The target was a winged helix-turn-helix transcriptional regulator from Eubacteriales.

Target sequence: MKKQTGDENEDFSDVQKRADNERIMSEYERIMSELNPNEKLIVEYLIKNKKIVNQEASSLTGLSPAQVRRVFVSLQQKQIIEAVGKSRGRFYQLAQSEL

Starting minibinder sequence: QSEAEAELEAELSAFLEANGVTSPDVARVSFRLGRRRMRRRGFSRRMIRRFARASRRFIRRLAAQ

Predicted starting complex, target first:
């Protein structure tokens, strides 16, 4: 097999573009498998309502408050949501600083 | 760049359709998560931008339905 001159670089570039797309899709598919139904519910609520507190998420998901805190931690670790305020004023919103 | 972007959008569309994702809101969240994950995994800025553009095109199309 013989490598050719500059025109063959276009073919290698197209192969690289497809490989890049495959890598992108593989990574996206992997993260999609990590987003569970309760996380999706909370995010959908936040898109419509801007803010959520633990009690609302508990009612929305049917989870206990402790389970909801773990879901919030998971979403925060994924940088999907961020906490705002302290103690009695604490609520969560979609992370605004991400792409 | 736009040809690769269009191909990626088609792959995204096929994947989301196969998984029953019909809500633009759910798709939008998943795309944000995907961008963050790719950044953490060291994907180039060019690759992340291609994903972002393809996902935005998909969202526009889905919302128009």
């Amino acid at each position: 097999m013989k490598k050719q001159t500059g025109d063959e670089n276009e073919d290698f570039s197209d192969v690289q573009k497809r490989a890049d797309n495959e890598r992108i899709m593989s990574e996206y598919e992997r993260i999609m498998s990590e987003l569970n139904p309760n996380e999706k519910l909370i995010v959908e609520y936040l898109i419509k309502n801007k803010k959520i507190v633990n009690q609302e998420a508990s009612s929305l998901t049917g989870l206990s408050p402790a389970q909801v805190r773990r879901v919030f931690v998971s979403l925060q670790q994924k940088q999907i949501i961020e906490a705002v305020g302290k103690s009695r004023g604490r609520f969560y919103q979609l992370a605004q600083s991400e792409l | 760049q736009s040809e690769a972007e269009a191909e990626l959008e088609a792959e995204l569309s096929a994947f989301l359709e196969a998984n029953g994702v019909t809500s633009p809101d759910v798709a939008r969240v998943s795309f944000r998560l995907g961008r963050r994950r790719m950044r953490r995994r060291g994907f180039s800025r060019r690759m992340i931008r291609r994903f972002a553009r393809a996902s935005r095109r998909f969202i526009r199309r889905l919302a128009a339905q």

All structures and binding outcomes described here were computed, not measured.

## Trial 1: D25M/M47Q/R50M

In the starting design, the first baseline, D25 on binder helix 2 rested against target I47. On helix 3, M47 lay across target D20, R23 and I24, while R50 hydrogen-bonded to target N21 and the K17 backbone. Predicted affinity decreased sharply with the three mutations. No reliable pose emerged, so the loss of helix 3 packing and hydrogen bonds was only a possible cause.

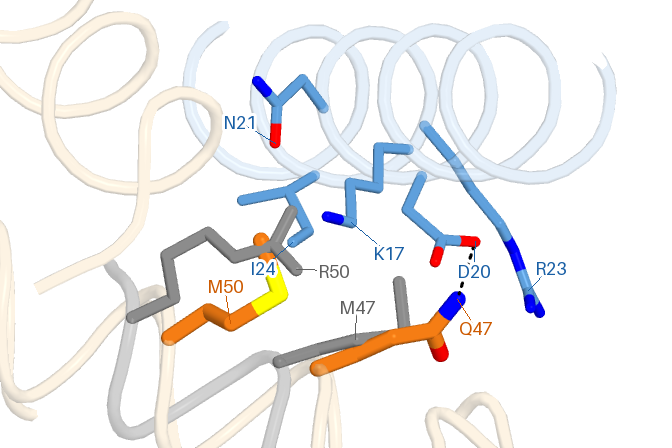
Binder M47Q/R50M near target K17, D20, N21, R23 and I24, with old side chains in gray, new ones in orange and target residues in blue. Each close-up shows one of several predicted models, with close polar atoms joined by dashes; the text counts only contacts that most of the models share.

## Trial 2: F15V/L33R

Binder F15, on helix 1, covered target M25, Y28, E29 and M32, and binder L33, on helix 2, touched target I80. Shrinking the first and giving the second a charge was predicted to be harmful. The variant could not be placed with confidence, leaving each mutation's role unresolved.

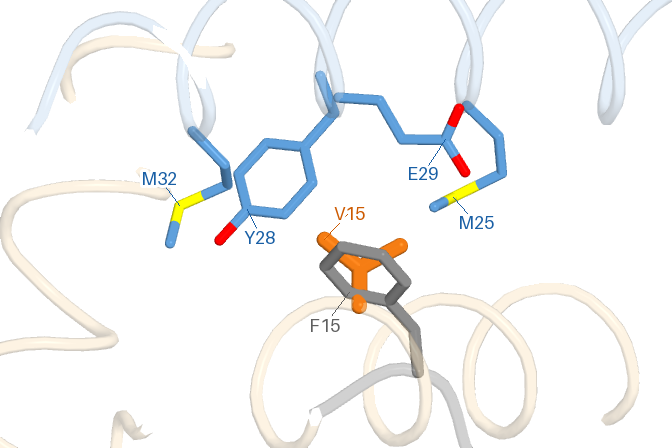
Binder F15V beside target M25, Y28, E29 and M32.

## Trial 3: L33R/M47Q

Two nonpolar binder residues became polar: L33, beside target I80, and M47, over target D20, R23 and I24. Predicted affinity decreased. Lost hydrophobic packing may have contributed, but the modelled complex was too uncertain to show it.

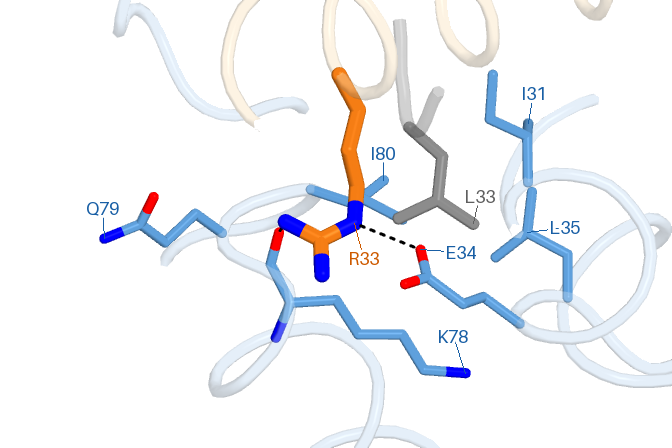
Binder L33R among target I31, E34, L35, K78, Q79 and I80.

## Trial 4: L33R/F43L/M47Q

The same pair was joined by a mutation at F43, a binder loop residue lying on target R23, I24 and E27. Together they were predicted to be harmless, but with no clear gain the baseline stayed.

Binder R33 formed a salt bridge with target E34 and a hydrogen bond to the K78 backbone. L43 kept the phenylalanine's partners, and Q47 hydrogen-bonded to target D20 but left R23. Only F43L separated this variant from trial 3, suggesting that leucine fitted the loop site better.

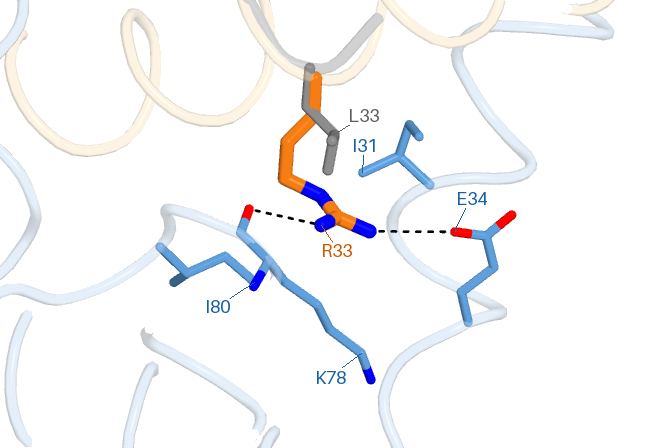
Binder L33R with target I31, E34, K78 and I80, the old binder superposed on the new pose.

## Trial 5: V26T/L33R

On binder helix 2, V26 grazed target E44 and L33 met target I80. This pair brought a large decrease in predicted affinity. There was no dependable pose, and the valine's marginal contact did not explain so large a loss.

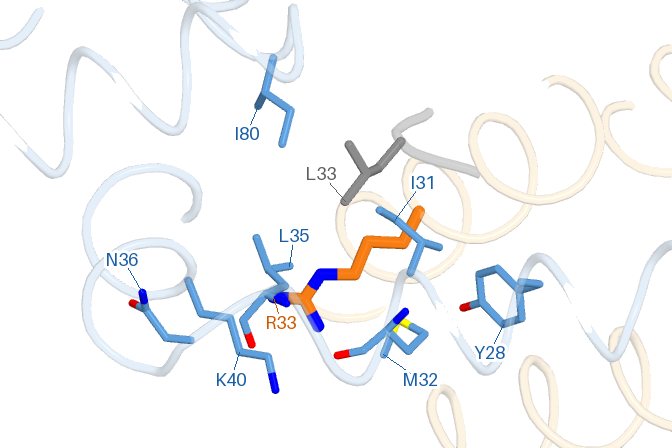
Binder L33R, laid onto the earlier design's pose, with target Y28, I31, M32, L35 and I80.

## Trial 6: F15L/S30M/L33R/M38F

Binder F15 covered the patch around target M25, and L33 touched target I80. Also on helix 2, S30 hydrogen-bonded to target Y28 and touched M32, while M38 met target I24. Predicted affinity was essentially unchanged, and the variant was not kept.

Binder L15 retained all the ring's partners, hinting that aromaticity was dispensable there. M30 reached target L35, F38 spread onto target E27 and Y28, and R33 paired with target E34 but approached the positive K78. Gains and costs may have cancelled.

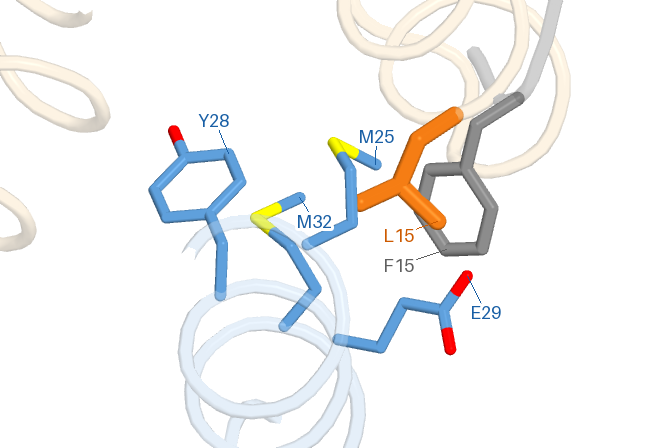
Binder F15L against target M25, Y28, E29 and M32.

## Trial 7: L33R/F43L

Binder L33, next to target I80, was mutated along with F43, which sat on target R23, I24 and E27. Predicted affinity increased, and this variant became the baseline.

Binder R33 lay along target I31, K78 and I80, hydrogen-bonded to the I31 backbone and formed a salt bridge with E34. Arginine's aliphatic stem and charged tip plausibly suited this mixed surface. L43 preserved the loop's contacts. Trial 4 differed only by M47Q, so methionine was favored there, perhaps for its broader packing.

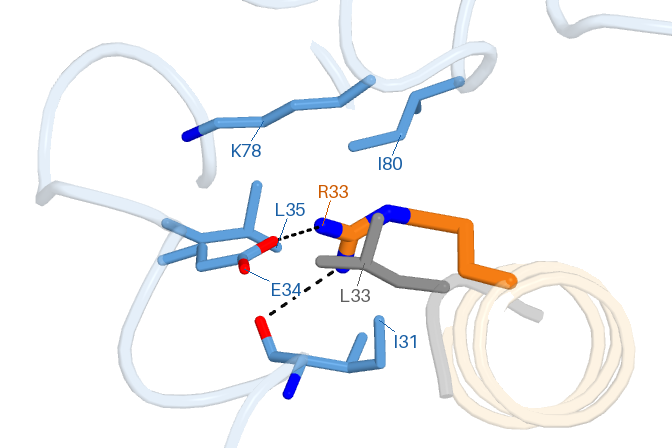
Binder L33R beside target I31, E34, L35, K78 and I80.

## Trial 8: D25L/R32S/G34V

On the baseline's helix 2, D25 had no stable partner, R32 touched target S97 and hydrogen-bonded to the Q96 backbone, and G34 skimmed target Y28 and I31. The mutations were predicted to be very harmful. No trustworthy pose resulted, but serine may have been too short to replace arginine, or branched valine too bulky for the glycine site.

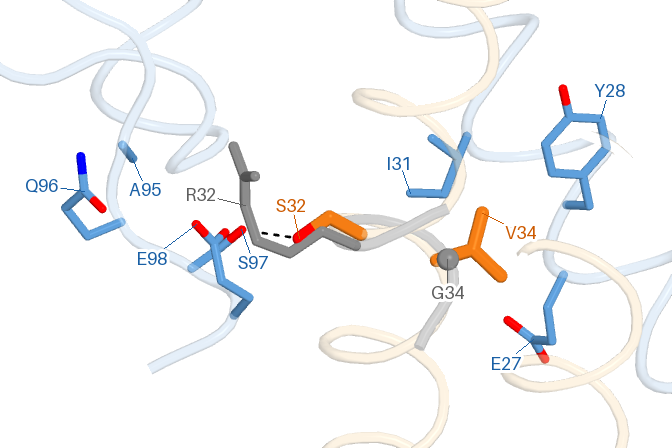
Binder R32S/G34V near target Y28, I31, Q96 and S97.

## Trial 9: E11Q/F15V/V26T

Binder E11, on helix 1, leaned on target M25. F15 covered target M25, Y28, E29 and M32, and V26 now touched target I47. The combination was predicted to be helpful and was carried forward.

Each new residue kept its predecessor's partners, while binder N19 gained target M32 and binder L16 eased off target Y28. These shifts did not clearly explain the gain. F15V and V26T had both appeared in losing variants, so their effects may have depended on the surrounding sequence.

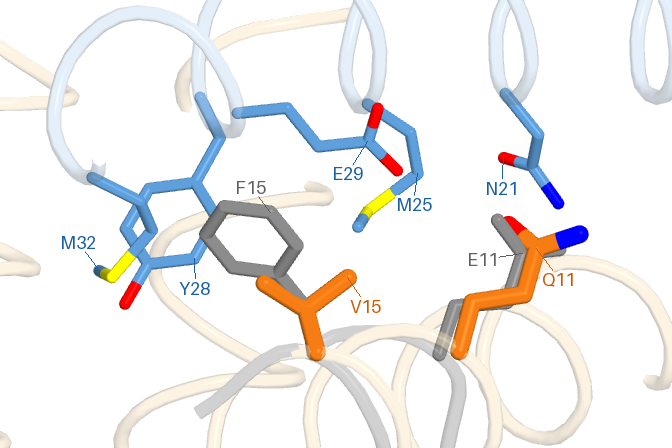
Binder E11Q/F15V with target N21, M25, Y28, E29 and M32.

## Trial 10: N19I/F31S/R33V/R36S

Binder N19 touched target M32. On helix 2, F31 met target Y28, R36 met target Q79, and R33 engaged target I31, E34, L35 and I80. Predicted affinity decreased steeply. The binding geometry was uncertain, though losing an aromatic contact and a salt bridge together was a plausible cause.

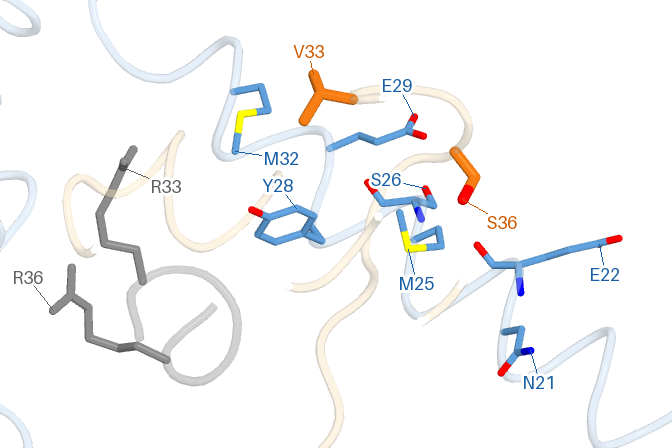
Binder R33V/R36S, laid onto the earlier design's pose, with target N21, M25, Y28, E29 and M32.

## Trial 11: D25E/R33L

Binder D25 only brushed target I47, whereas R33 held target E34 and the I31 backbone. Lengthening the acid and restoring leucine decreased predicted affinity. Binder E25 found no lasting partner, and L33 touched target I31 and I80 without either polar bond. The loss therefore probably arose at position 33, where nonpolar packing seemed an incomplete substitute.

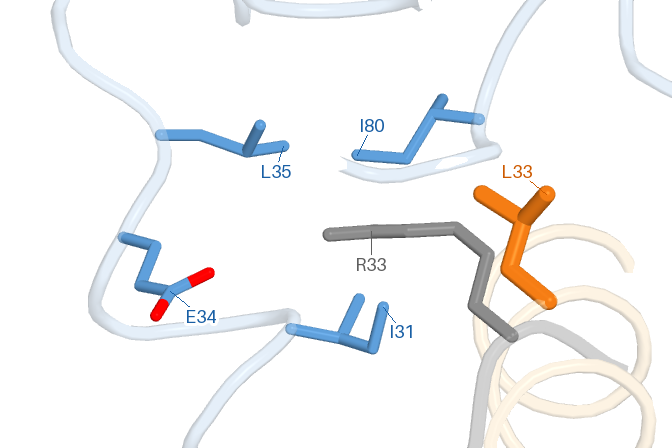
Binder R33L beside target I31, E34, L35 and I80.

## Trial 12: D25A/R36M

Two charges were removed from binder helix 2: D25, at the fringe of target I47, and R36, against target Q79. A large decrease in predicted affinity followed. Binder A25 remained peripheral, and M36 scarcely reached target Q79. Such small changes in contact left the size of the loss unexplained.

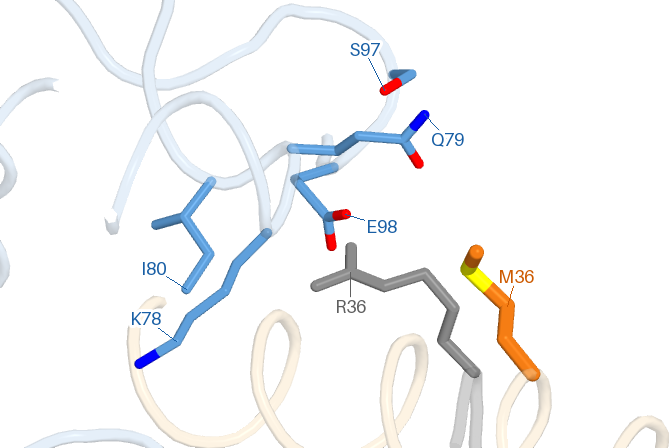
Binder R36M near target K78, Q79, I80, S97 and E98.

## Trial 13: R33L/R37F/S55F

Binder R33 and R37, a helical turn apart, formed salt bridges with target E34 and E27 respectively, while S55 on helix 3 had no regular contact. Making all three hydrophobic was predicted to be strongly harmful.

Both bridges disappeared, leaving L33 grazing target I80 and F37 on target I31. Binder F55 reached target Y28, but binder S30 and F31 lost their hold on it. The new packing apparently could not repay these losses.

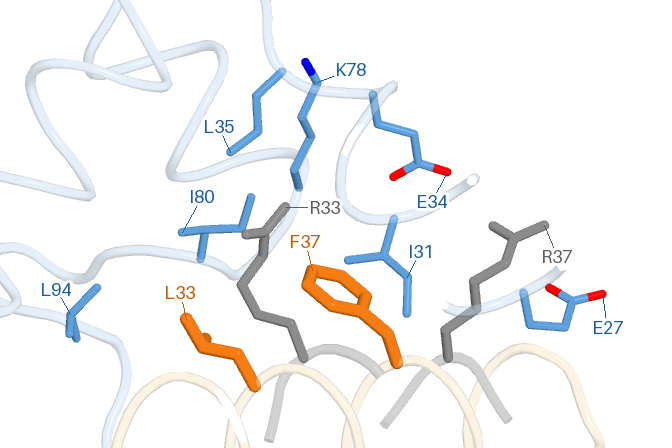
Binder R33L/R37F among target E27, I31, E34, L35 and I80.

## Trial 14: S30V/F31I/R41H/R50T

Binder S30 and F31 both contacted target Y28. Further along helix 2, R41 paired with target E27, and on helix 3, R50 hydrogen-bonded to target K17 and N21. Predicted affinity decreased greatly. No convincing pose was found, but valine lacked the serine's hydroxyl, and histidine and threonine probably could not match arginine's reach and charge.

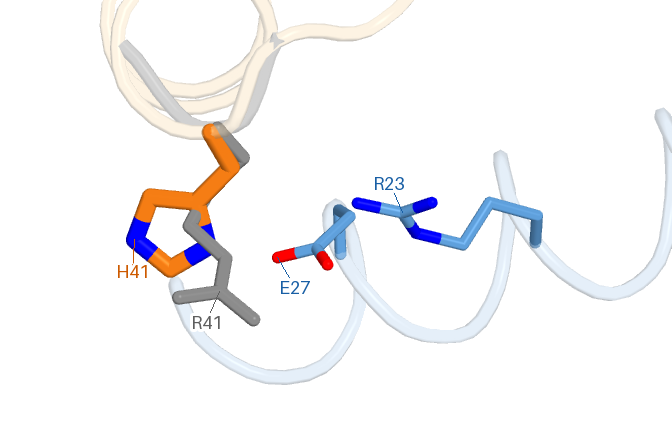
Binder R41H, laid onto the earlier design's pose, with target R23 and E27.

## Trial 15: R33M/R39E

Binder R33 spanned target I31, E34, L35 and I80, while R39 on the same helix made no persistent contact. The pair of mutations was predicted to be harmful. M33 kept only its packing against target I31, E39 stayed unengaged, and binder V15 and N19 lost target Y28 and M32 respectively. As in trial 11, a nonpolar side chain seemed unable to replace arginine, although the charge reversal at 39 could also have mattered.

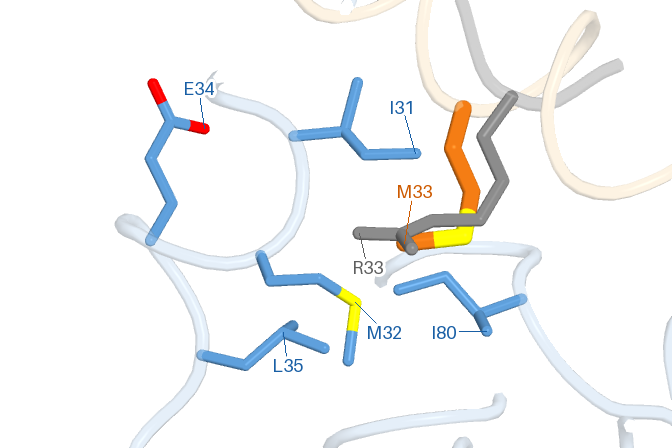
Binder R33M beside target I31, M32, E34, L35 and I80.

## Trial 16: A6Q/L16S/S30F/G34A

Three of these binder positions surrounded target Y28: L16 on helix 1 and G34 on helix 2 touched it lightly, and S30 hydrogen-bonded to it. A6, on helix 1, had no steady partner. Predicted affinity increased, and all four mutations entered the baseline.

Binder S16 took over the hydrogen bond to target Y28, A34 packed against that tyrosine, and F30 covered target M32 and L35. Q6 remained free, and binder R33 gained a salt bridge with target E98. Relocating the hydrogen bond may have allowed more nonpolar surface to be buried, but no single mutation could be credited.

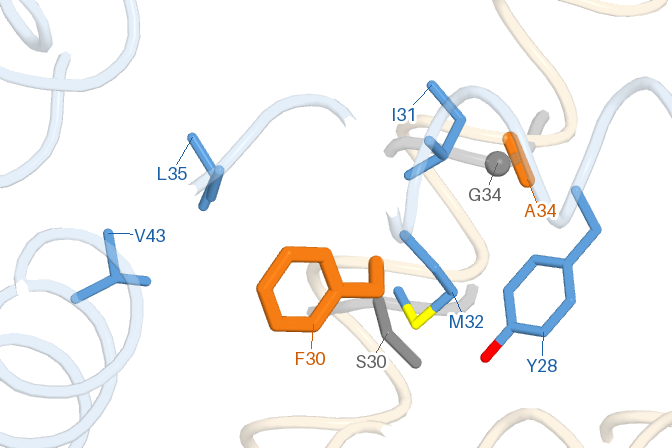
Binder S30F/G34A with target Y28, I31, M32, L35 and V43.

## Trial 17: A4E/R33L/M47E

Binder A4, on helix 1, contacted target K17 and N21. R33 bridged target E34 and E98, and M47 lay on target D20, R23 and I24. These mutations decreased predicted affinity by a wide margin.

Binder E4 and E47 formed salt bridges with target R18 and R23 respectively, but also approached the acidic target D14 and D20. L33 lost both of the arginine's bridges, and binder R37 switched from target E27 to E34. Repulsion and lost pairings probably outweighed the new bonds.

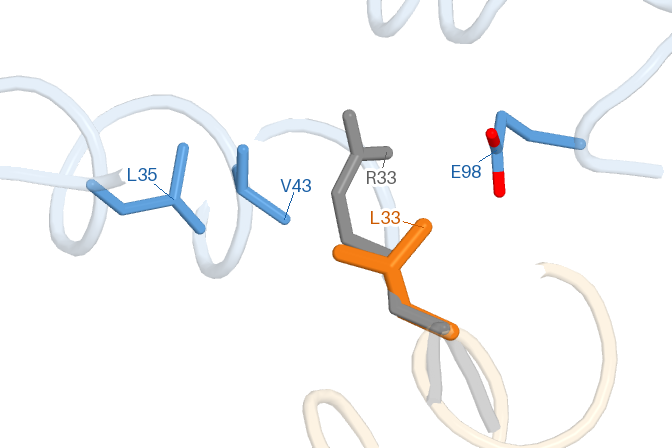
Binder R33L with target L35, V43 and E98, the old binder superposed on the new pose.

## Trial 18: V15F/R41N

Binder V15 touched target M25, Y28 and E29, and R41 formed a salt bridge with target E27. The exchange was predicted to be very harmful. F15 added contact with target M32, while N41 replaced the bridge with a hydrogen bond. The lost charge pair was a likely cause, consistent with trial 14, although a cost from the larger ring could not be excluded.

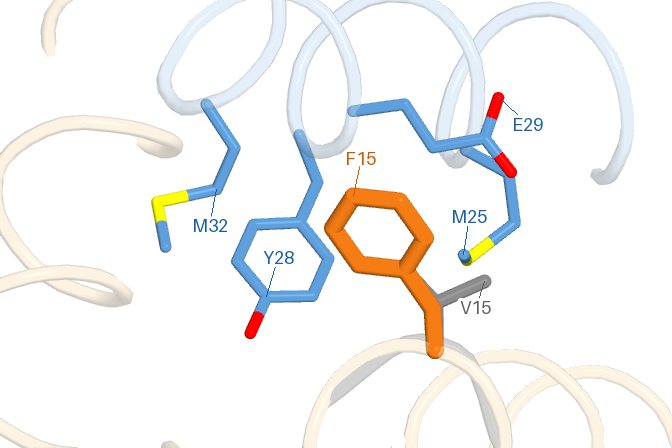
Binder V15F with target M25, Y28, E29 and M32, the old binder superposed on the new pose.

## Trial 19: S16L/A34G/L43F/M47Q

Binder S16 and A34 held target Y28, while L43 and M47 shared the surface around target R23 and I24. Three reversions combined with M47Q decreased predicted affinity sharply.

Binder L16 touched target Y28 and M32 without the hydrogen bond, and G34 hardly reached the tyrosine. F43 kept the same partners, while Q47 hydrogen-bonded to target D20 and R23 but left I24. The result agreed with the earlier preferences for L43 and M47, and the altered hold on target Y28 may have added to the cost.

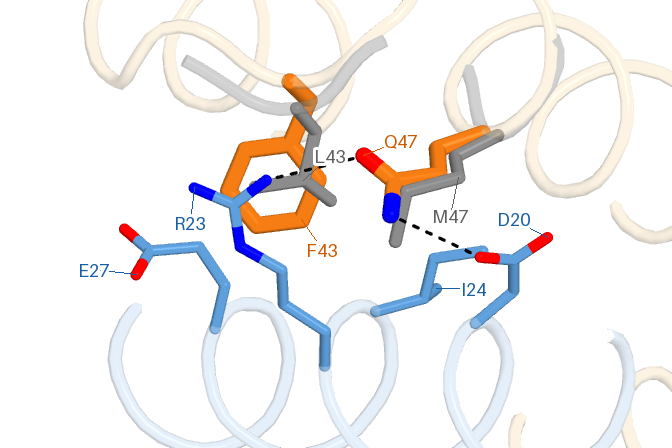
Binder L43F/M47Q near target D20, R23, I24 and E27.

## What the predictions favored

The best design came from trial 16 and had far higher predicted affinity than the start, with a confidently modelled interface. It carried A6Q/E11Q/F15V/L16S/V26T/S30F/L33R/G34A/F43L.

Final sequence: QSEAEQELEAQLSAVSEANGVTSPDTARVFFRRARRRMRRRGLSRRMIRRFARASRRFIRRLAAQ

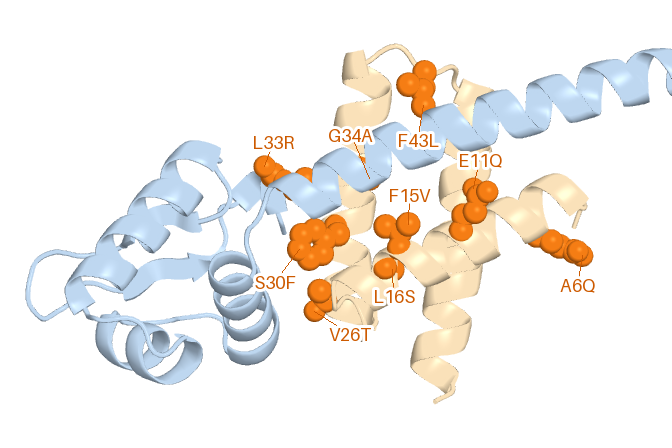
The whole final complex, with the target in pale blue, the binder in pale orange and side chains that differ from the start as orange spheres.

The predictions favored a binder that covered the target's helical strip of I24, M25, Y28, I31 and M32 with mostly nonpolar side chains. Binder L8, L12, V15, F30, F31, M38 and F51 supplied much of this cover, with a small alanine at 34 and a hydrogen-bonding serine at 16 meeting target Y28. Near target I24, leucine was preferred to phenylalanine at binder position 43, and methionine to glutamine at 47. These two preferences were the ones isolated by matched variants.

Along the strip's polar edge, the predictions favored arginines: binder R33 toward target E34 and E98, R37 and R41 toward target E27, R36 toward target E98, and R50 toward target K17 and N21. That evidence came from combined mutations, and R33 first appeared in an improved design only alongside L43 and M47.

The predictions argued against replacing these arginines with shorter or nonpolar residues, placing acids near target D14 and D20, and adding bulk around target Y28 at the expense of its existing partners.